# Mutating an antibody Fv against Pyrococcus abyssi QueD

The starting design is an antibody Fv that sits across helices, strands and loops of QueD, a putative 6-carboxy-5,6,7,8-tetrahydropterin synthase from Pyrococcus abyssi.

Target sequence: MKRVVSIKRRIYWTKEFDSSHFLELEYESKCRRLHGHTYRVEVEIEGEPNEHGMIFDFNHLSELIKTLDHKVIVSEKWVRYEEGYVLIEKNDKLLKLPRSEVVVIDKPNVTAEYIAEWISERILENAGENVREIRVRVWEDPRSYAEITLTLKPQGS

Starting design: VH: QVQLVESGGGVVQPGRSLRLSCTASGFTFSNYRMHWVRQAPAKGLEWVATISYDGSNKQYADSVKGRFTFSRDNSQDTLYLQLNSLRPEDTAVYYCAKVYYSGEWYFDYWGQGTMVTVSS VL: AIRMTQSPSSFSASTGDRVTITCRASQGISSYVAWYQQKSGKAPKFLIYKASTLQSGVPSRFSGSGSGTDFTLTINSLQSEDFATYYCQQYYSYPLTFGQGTRVEIT

The two are predicted to dock like this:
Amino acid sequence: MKRVVSIKRRIYWTKEFDSSHFLELEYESKCRRLHGHTYRVEVEIEGEPNEHGMIFDFNHLSELIKTLDHKVIVSEKWVRYEEGYVLIEKNDKLLKLPRSEVVVIDKPNVTAEYIAEWISERILENAGENVREIRVRVWEDPRSYAEITLTLKPQGS
Amino acid sequence: QVQLVESGGGVVQPGRSLRLSCTASGFTFSNYRMHWVRQAPAKGLEWVATISYDGSNKQYADSVKGRFTFSRDNSQDTLYLQLNSLRPEDTAVYYCAKVYYSGEWYFDYWGQGTMVTVSS
Amino acid sequence: AIRMTQSPSSFSASTGDRVTITCRASQGISSYVAWYQQKSGKAPKFLIYKASTLQSGVPSRFSGSGSGTDFTLTINSLQSEDFATYYCQQYYSYPLTFGQGTRVEIT
């Protein structure tokens, strides 16, 4: 009789990145102004080792977060494009920035919740059938975070 | 695993209409900008149209403006391309394609395509 | 619209050969170039973005280079599965445009 009933395996990874953003809010708030954070992202992935013995390749996580680092993060709803530039118009701002300096996310706002969701989607896109759960936390400061957990259905449902 | 499956192609006479569909799976469809790209027989690739994640922003190639309408139903994970006033030069395989995200307009996943033939 | 011109239009090669395909843009497009491989009767397969960055899972024998107007795709030591048509694509501005394709054929 085996003593072990099941094995659950999880990996953990974390990195900081520096980005600027602002929020679309119907009320007055300093968060409506362009400002920056040193974000910290934490990633947990549960699953089984793939053919290479990994649940998920940490290098893919590093490359993903690198795309956010030292960038201005904006909503797709606020932008227009002009030959190599992003024009950002919202909250009485008009910014024209080189496209390489901006990350345009497919979310209606740039909250920690939406940044976490955006990251989790990029992770999911590169996750094999061996992955069962993806958890992403995004810290805006040392005291507060937003968390997204994706629980993946077994194949064939 | 990302999958895109097009349907609705066929043979039609000039001036007629068709509606193409693309069903998506393996990713959170409602969070991604989507595109149509076509390829005439034995020819290269031509970008046709784009639609934002929520359907609120659309752009079209000049060759199809005013005749084609792109839409999406995020509750069904489905794209639609309404092809009106079809011309012989619209004859092509039509692919739906996904970008990595709105800021990067390269197509990391493509469907298998659906053939549209416009001939007398 | 930005015109992308590929050369050569076709190329005969043997396995083990080094193949170079060029793509020229009608204006400066920085490094906003992607490359695709398409086999007969199949959808295009994504290979390279930002002119030189390989997509995950693409064999290291593929490489891309260039900035501005002149871009190249290189296949070091061609394999039997690499015989296909290759397209460059600019994503600097709408409308998005592709090169006319380069067919790599077996000798």

Numbering is sequential along each chain. The heavy chain supplies most of the interface: CDR-H1 meets target Glu121, CDR-H2 meets target Glu76 and Lys77, and CDR-H3 spans target Arg99 to Glu125. The light chain touches target Glu83, Gly84 and Arg99.

All structures and effects here come from a model's predictions, not from measurements. Each candidate is made from the best design so far, called the template, and compared with it.

## 1. Heavy-chain p.Asn31Ser + p.Thr50Tyr

Asn31 hydrogen-bonds to target Lys107 and Glu121 and rests against the latter, while Thr50 has no lasting target contact. What happens when the first shrinks and the second grows?

Result: Binding is about as likely, by the model, and the template stays. Ser31 keeps the hydrogen bonds without the packing, and Tyr50 only grazes target Tyr81. Elsewhere, gains and losses may offset each other.

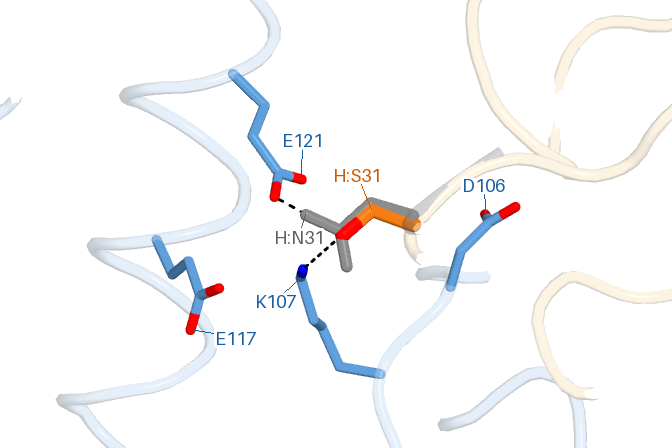
Heavy-chain p.Asn31Ser near target Lys107 and Glu121, with the old side chain gray, the new one orange and target residues blue. Dashes in these pictures mark polar contacts in a single prediction; the text follows the consensus of the predictions, so the two can differ.

## 2. Heavy-chain p.Asn31Ser + p.Tyr53Ser

Asn31 bonds to target Lys107 and Glu121, and Tyr53 lies against target Glu76, Asp106 and Lys107. Can serine serve at both positions?

Result: This candidate is probably less likely to bind, by the model, and is set aside. Ser31 keeps its hydrogen bonds, while Ser53 bonds to target Glu76, which may not repay the lost ring packing.

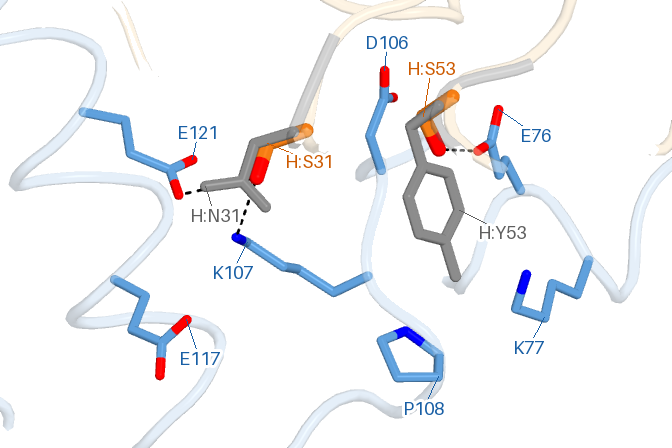
Heavy-chain p.Asn31Ser + p.Tyr53Ser with target Glu76, Asp106, Lys107 and Glu121.

## 3. Heavy-chain p.Asn31Ser + p.Thr50Val

Asn31 contacts target Lys107 and Glu121, while Thr50 has no steady target partner. What does pairing serine with valine do?

Result: The model rates binding more likely, and this becomes the template. Ser31 retains the hydrogen bonds, and heavy-chain Ser102 gains contacts with target Tyr81 and Val104. Only position 50 differs from candidate 1. Val50 makes no steady target contact, so its advantage over tyrosine is presumably indirect.

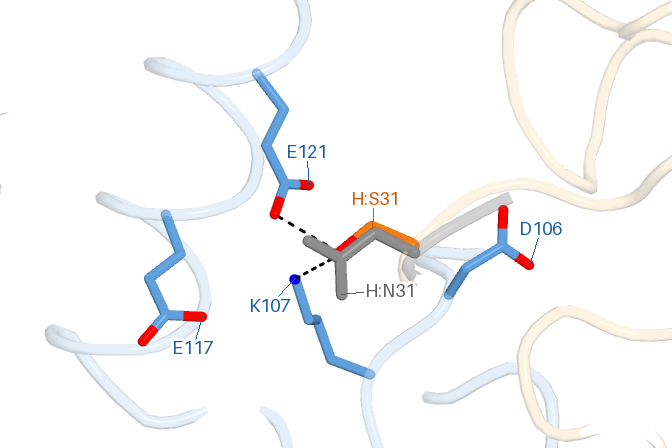
Heavy-chain p.Asn31Ser beside target Lys107 and Glu121.

## 4. Heavy-chain p.Val50Thr + p.Ser52Asn

Val50 lacks a lasting target contact, and Ser52 just brushes target Glu76. How do threonine and a longer polar side chain fare?

Result: Predicted binding is essentially unchanged, so the template stands. Asn52 hydrogen-bonds to target Glu76, but heavy-chain Ser102 loses its recent gains and heavy-chain Tyr32 loses a bond to target Arg122. These effects may cancel.

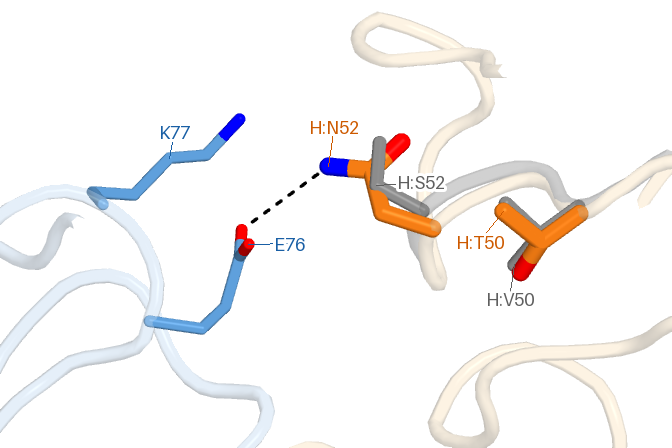
Heavy-chain p.Val50Thr + p.Ser52Asn with target Glu76 and Lys77.

## 5. Heavy-chain p.Ser31Asp + p.Val50Thr

Ser31 bonds to the oppositely charged target Lys107 and Glu121, while Val50 has no steady target partner. What follows from an acid at 31 and threonine at 50?

Result: The candidate is far less likely to bind, by the model, and is dropped. Asp31 forms a salt bridge with target Lys107 but presses its negative charge against Glu121. Repulsion is a plausible cause, since candidate 4 tolerates Thr50, though neither mutation is tested alone.

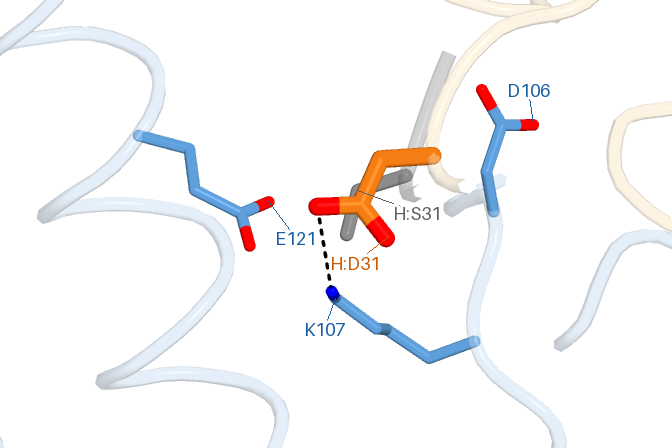
Heavy-chain p.Ser31Asp with target Asp106, Lys107 and Glu121.

## 6. Heavy-chain p.Gln59Tyr

Gln59 makes no consistent contact with the target. Does an aromatic ring here matter?

Result: Binding becomes less likely, by the model, so Gln59 stays. Tyr59 finds no steady partner either, and heavy-chain Tyr32 loses its packing against target Glu125. The contacts offer no direct explanation.

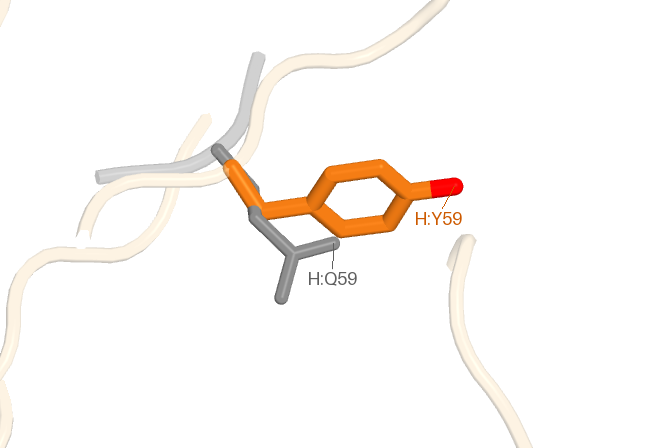
Heavy-chain p.Gln59Tyr, with no target residue near enough to draw.

## 7. Heavy-chain p.Thr28Val + p.Tyr100Trp

Thr28 rests on target Glu121, and Tyr100 on target Arg122. What do a nonpolar side chain and a larger ring change?

Result: By the model, this pair is more likely to bind, and both mutations enter the template. Val28 still meets target Glu121. Trp100 packs against target Leu64, Thr67, Trp118 and Arg122, and its backbone hydrogen-bonds to Arg122. The broad indole plausibly covers nonpolar surface that tyrosine misses, although Val28 may contribute.

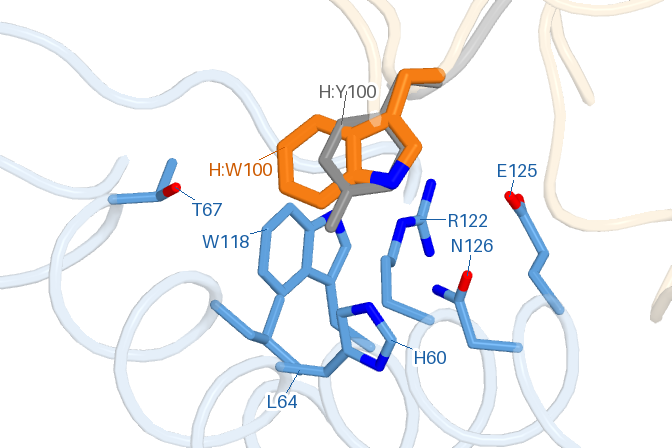
Heavy-chain p.Tyr100Trp among target Leu64, Thr67, Trp118 and Arg122.

## 8. Heavy-chain p.Val28Ser + p.Val50Thr + p.Trp100Tyr

Val28 touches target Glu121, Val50 has no steady contact, and Trp100 covers the patch around target Leu64. How do hydroxyl-bearing replacements compare?

Result: They leave the Fv less likely to bind, by the model, and are not kept. Ser28 adds a hydrogen bond to target Glu121. Tyr100 lies on target Arg122 and Glu125 but misses Leu64, Thr67 and Trp118, a loss that may explain the decline.

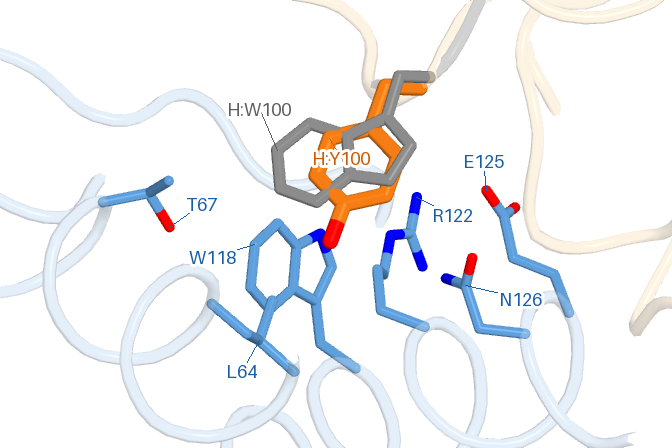
Heavy-chain p.Trp100Tyr with target Leu64, Thr67, Trp118, Arg122 and Glu125.

## 9. Light-chain p.Gln27Arg

Gln27 only skims target Glu83. What does a positive charge beside this acid do?

Result: The modelled likelihood of binding hardly moves, and the template is unchanged. Arg27 does form a salt bridge with target Glu83, but the cost of shedding water from both charges may offset it.

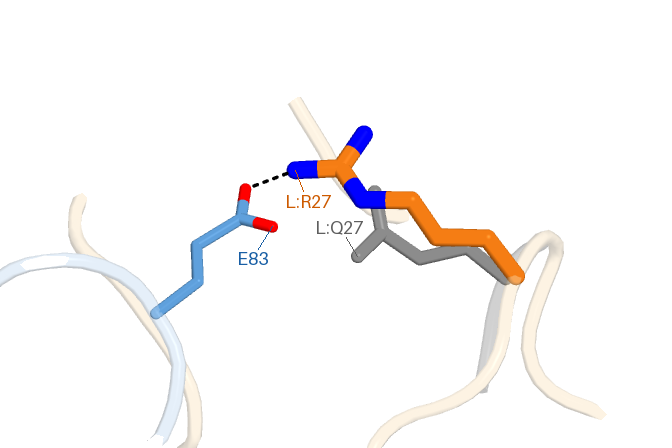
Light-chain p.Gln27Arg beside target Glu83.

## 10. Heavy-chain p.Val28Thr + p.Val50Thr + p.Trp100His

Val28 meets target Glu121, Val50 lacks a steady partner, and Trp100 reaches from target Leu64 to Arg122. Can threonines and a smaller, more polar ring stand in?

Result: Binding is far less likely, by the model, and the template remains. No reliable pose emerges, so contacts cannot explain the drop. Losing the indole is a reasonable suspect, but the mutations are not separated.

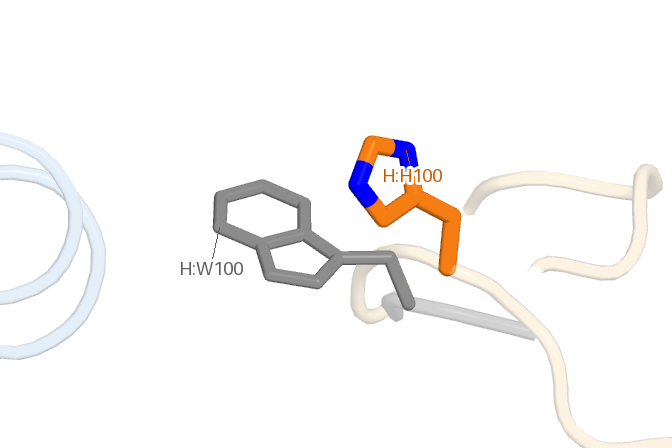
Heavy-chain p.Trp100His, with the old binder overlaid on the new pose and no target residue near enough to draw.

## 11. Heavy-chain p.Gly103Asn

Gly103 makes only faint contact with target Tyr81, Arg99 and Val104. What happens when it acquires a side chain?

Result: The candidate is about as likely to bind, by the model, and is not adopted. Asn103 packs against those residues and hydrogen-bonds to target Arg99 and the backbone of Val102 and Val104. Heavy-chain Tyr101 and Ser102 each give up a contact with target Val104, perhaps offsetting the gain.

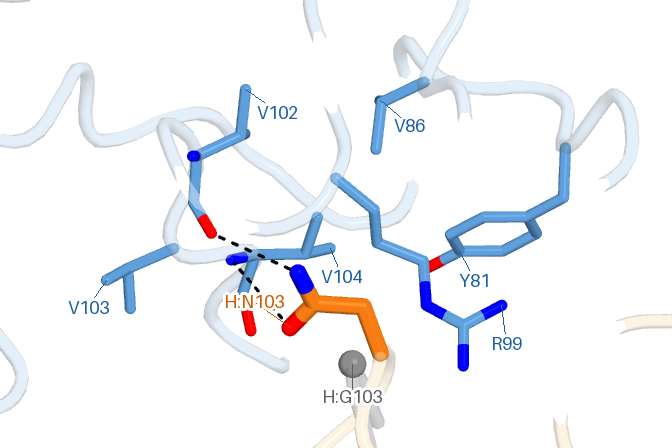
Heavy-chain p.Gly103Asn with target Tyr81, Arg99, Val102 and Val104.

## 12. Heavy-chain p.Val28Asn + p.Tyr32Gln + p.Tyr53His

Val28 touches target Glu121, Tyr32 engages target Glu121, Arg122 and Glu125, and Tyr53 lies across target Glu76, Lys77, Asp106 and Lys107. Do more polar residues suit this charged surface?

Result: The model finds this candidate far less likely to bind, and it is discarded. Its placement is too uncertain to read contacts from. Lost tyrosine packing may matter, but no single mutation can be blamed.

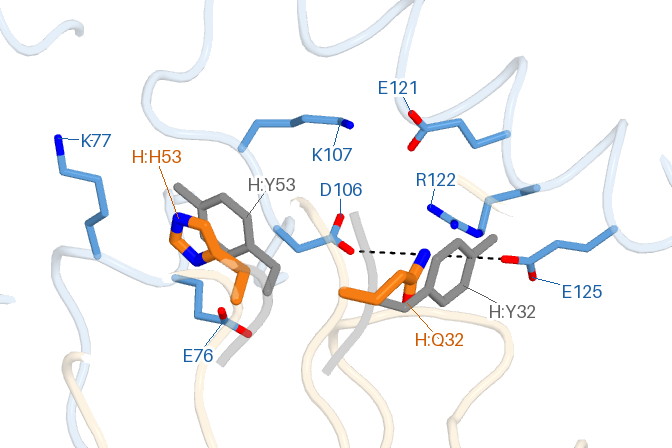
Heavy-chain p.Tyr32Gln + p.Tyr53His with target Glu76, Lys107, Arg122 and Glu125.

## 13. Heavy-chain p.Asn57Lys + p.Gly103Asn

Asn57 scarcely reaches target Glu76, and Gly103 grazes target Tyr81, Arg99 and Val104. What comes of lengthening both?

Result: Binding is slightly more likely, by the model, and both mutations join the template. Lys57 forms a salt bridge with target Glu76 and hydrogen-bonds to the backbone of Glu76 and Val79. Asn103 repeats its contacts from candidate 11, where it is neutral alone. That comparison points to Lys57, whose reach and charge probably suit this site.

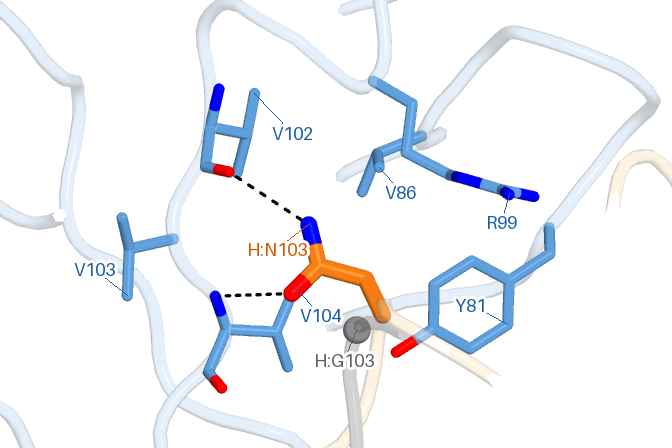
Heavy-chain p.Gly103Asn among target Tyr81, Arg99, Val102 and Val104.

## 14. Heavy-chain p.Val28Thr + p.Val50Thr + light-chain p.Ser31Asp

Heavy-chain Val28 rests on target Glu121, while heavy-chain Val50 and light-chain Ser31 have no lasting target contacts. Does added polarity here make a difference?

Result: This candidate is slightly less likely to bind, by the model, so the template holds. Thr28 still meets target Glu121, and the other new residues find no steady partner. Heavy-chain Asn103 loses its bond to the backbone of target Val104, but other contacts appear, leaving the cause unclear.

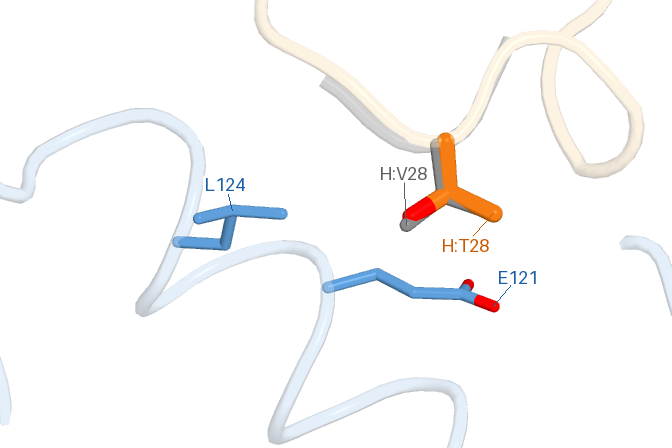
Heavy-chain p.Val28Thr near target Glu121 and Leu124.

## The final design

Candidate 13 is the best overall and, by the model, far more likely to bind than the start. It carries heavy-chain p.Thr28Val + p.Asn31Ser + p.Thr50Val + p.Asn57Lys + p.Tyr100Trp + p.Gly103Asn.

Final sequence: VH: QVQLVESGGGVVQPGRSLRLSCTASGFVFSSYRMHWVRQAPAKGLEWVAVISYDGSKKQYADSVKGRFTFSRDNSQDTLYLQLNSLRPEDTAVYYCAKVWYSNEWYFDYWGQGTMVTVSS VL: AIRMTQSPSSFSASTGDRVTITCRASQGISSYVAWYQQKSGKAPKFLIYKASTLQSGVPSRFSGSGSGTDFTLTINSLQSEDFATYYCQQYYSYPLTFGQGTRVEIT

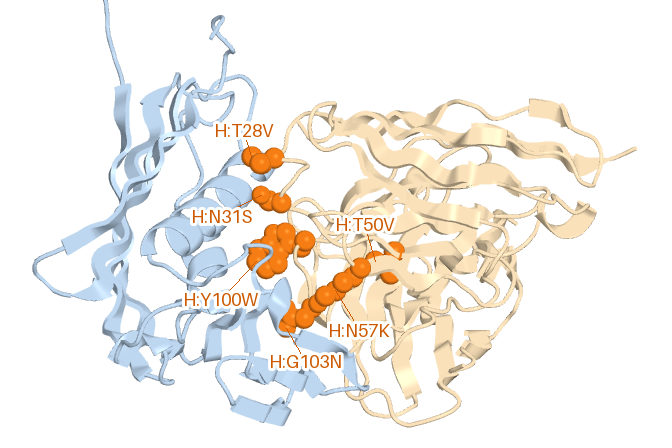
The final complex, with the target pale blue, the binder pale orange and side chains that differ from the start as orange spheres.

## What this target wants

The predictions favor broad aromatic packing from the heavy chain: tryptophan at 100 against target Leu64, Thr67 and Arg122, and tyrosines at 32 and 53 lying over charged target side chains. Heavy-chain Tyr101 and Trp105 and light-chain Tyr32, Tyr91 and Tyr92 also carry the interface, though they are untested.

Around this core, the predictions favor a small, neutral hydrogen-bonding residue at heavy-chain 31 and, modestly, lysine at heavy-chain 57 facing target Glu76. Heavy-chain Val50 seems to help indirectly, while heavy-chain Val28 and Asn103 fit without a demonstrated benefit of their own.

They argue against an acid at heavy-chain 31 beside target Glu121, tyrosine at heavy-chain 59, and trading large interface rings for smaller polar groups. An extra hydrogen bond or salt bridge does not by itself make predicted binding more likely.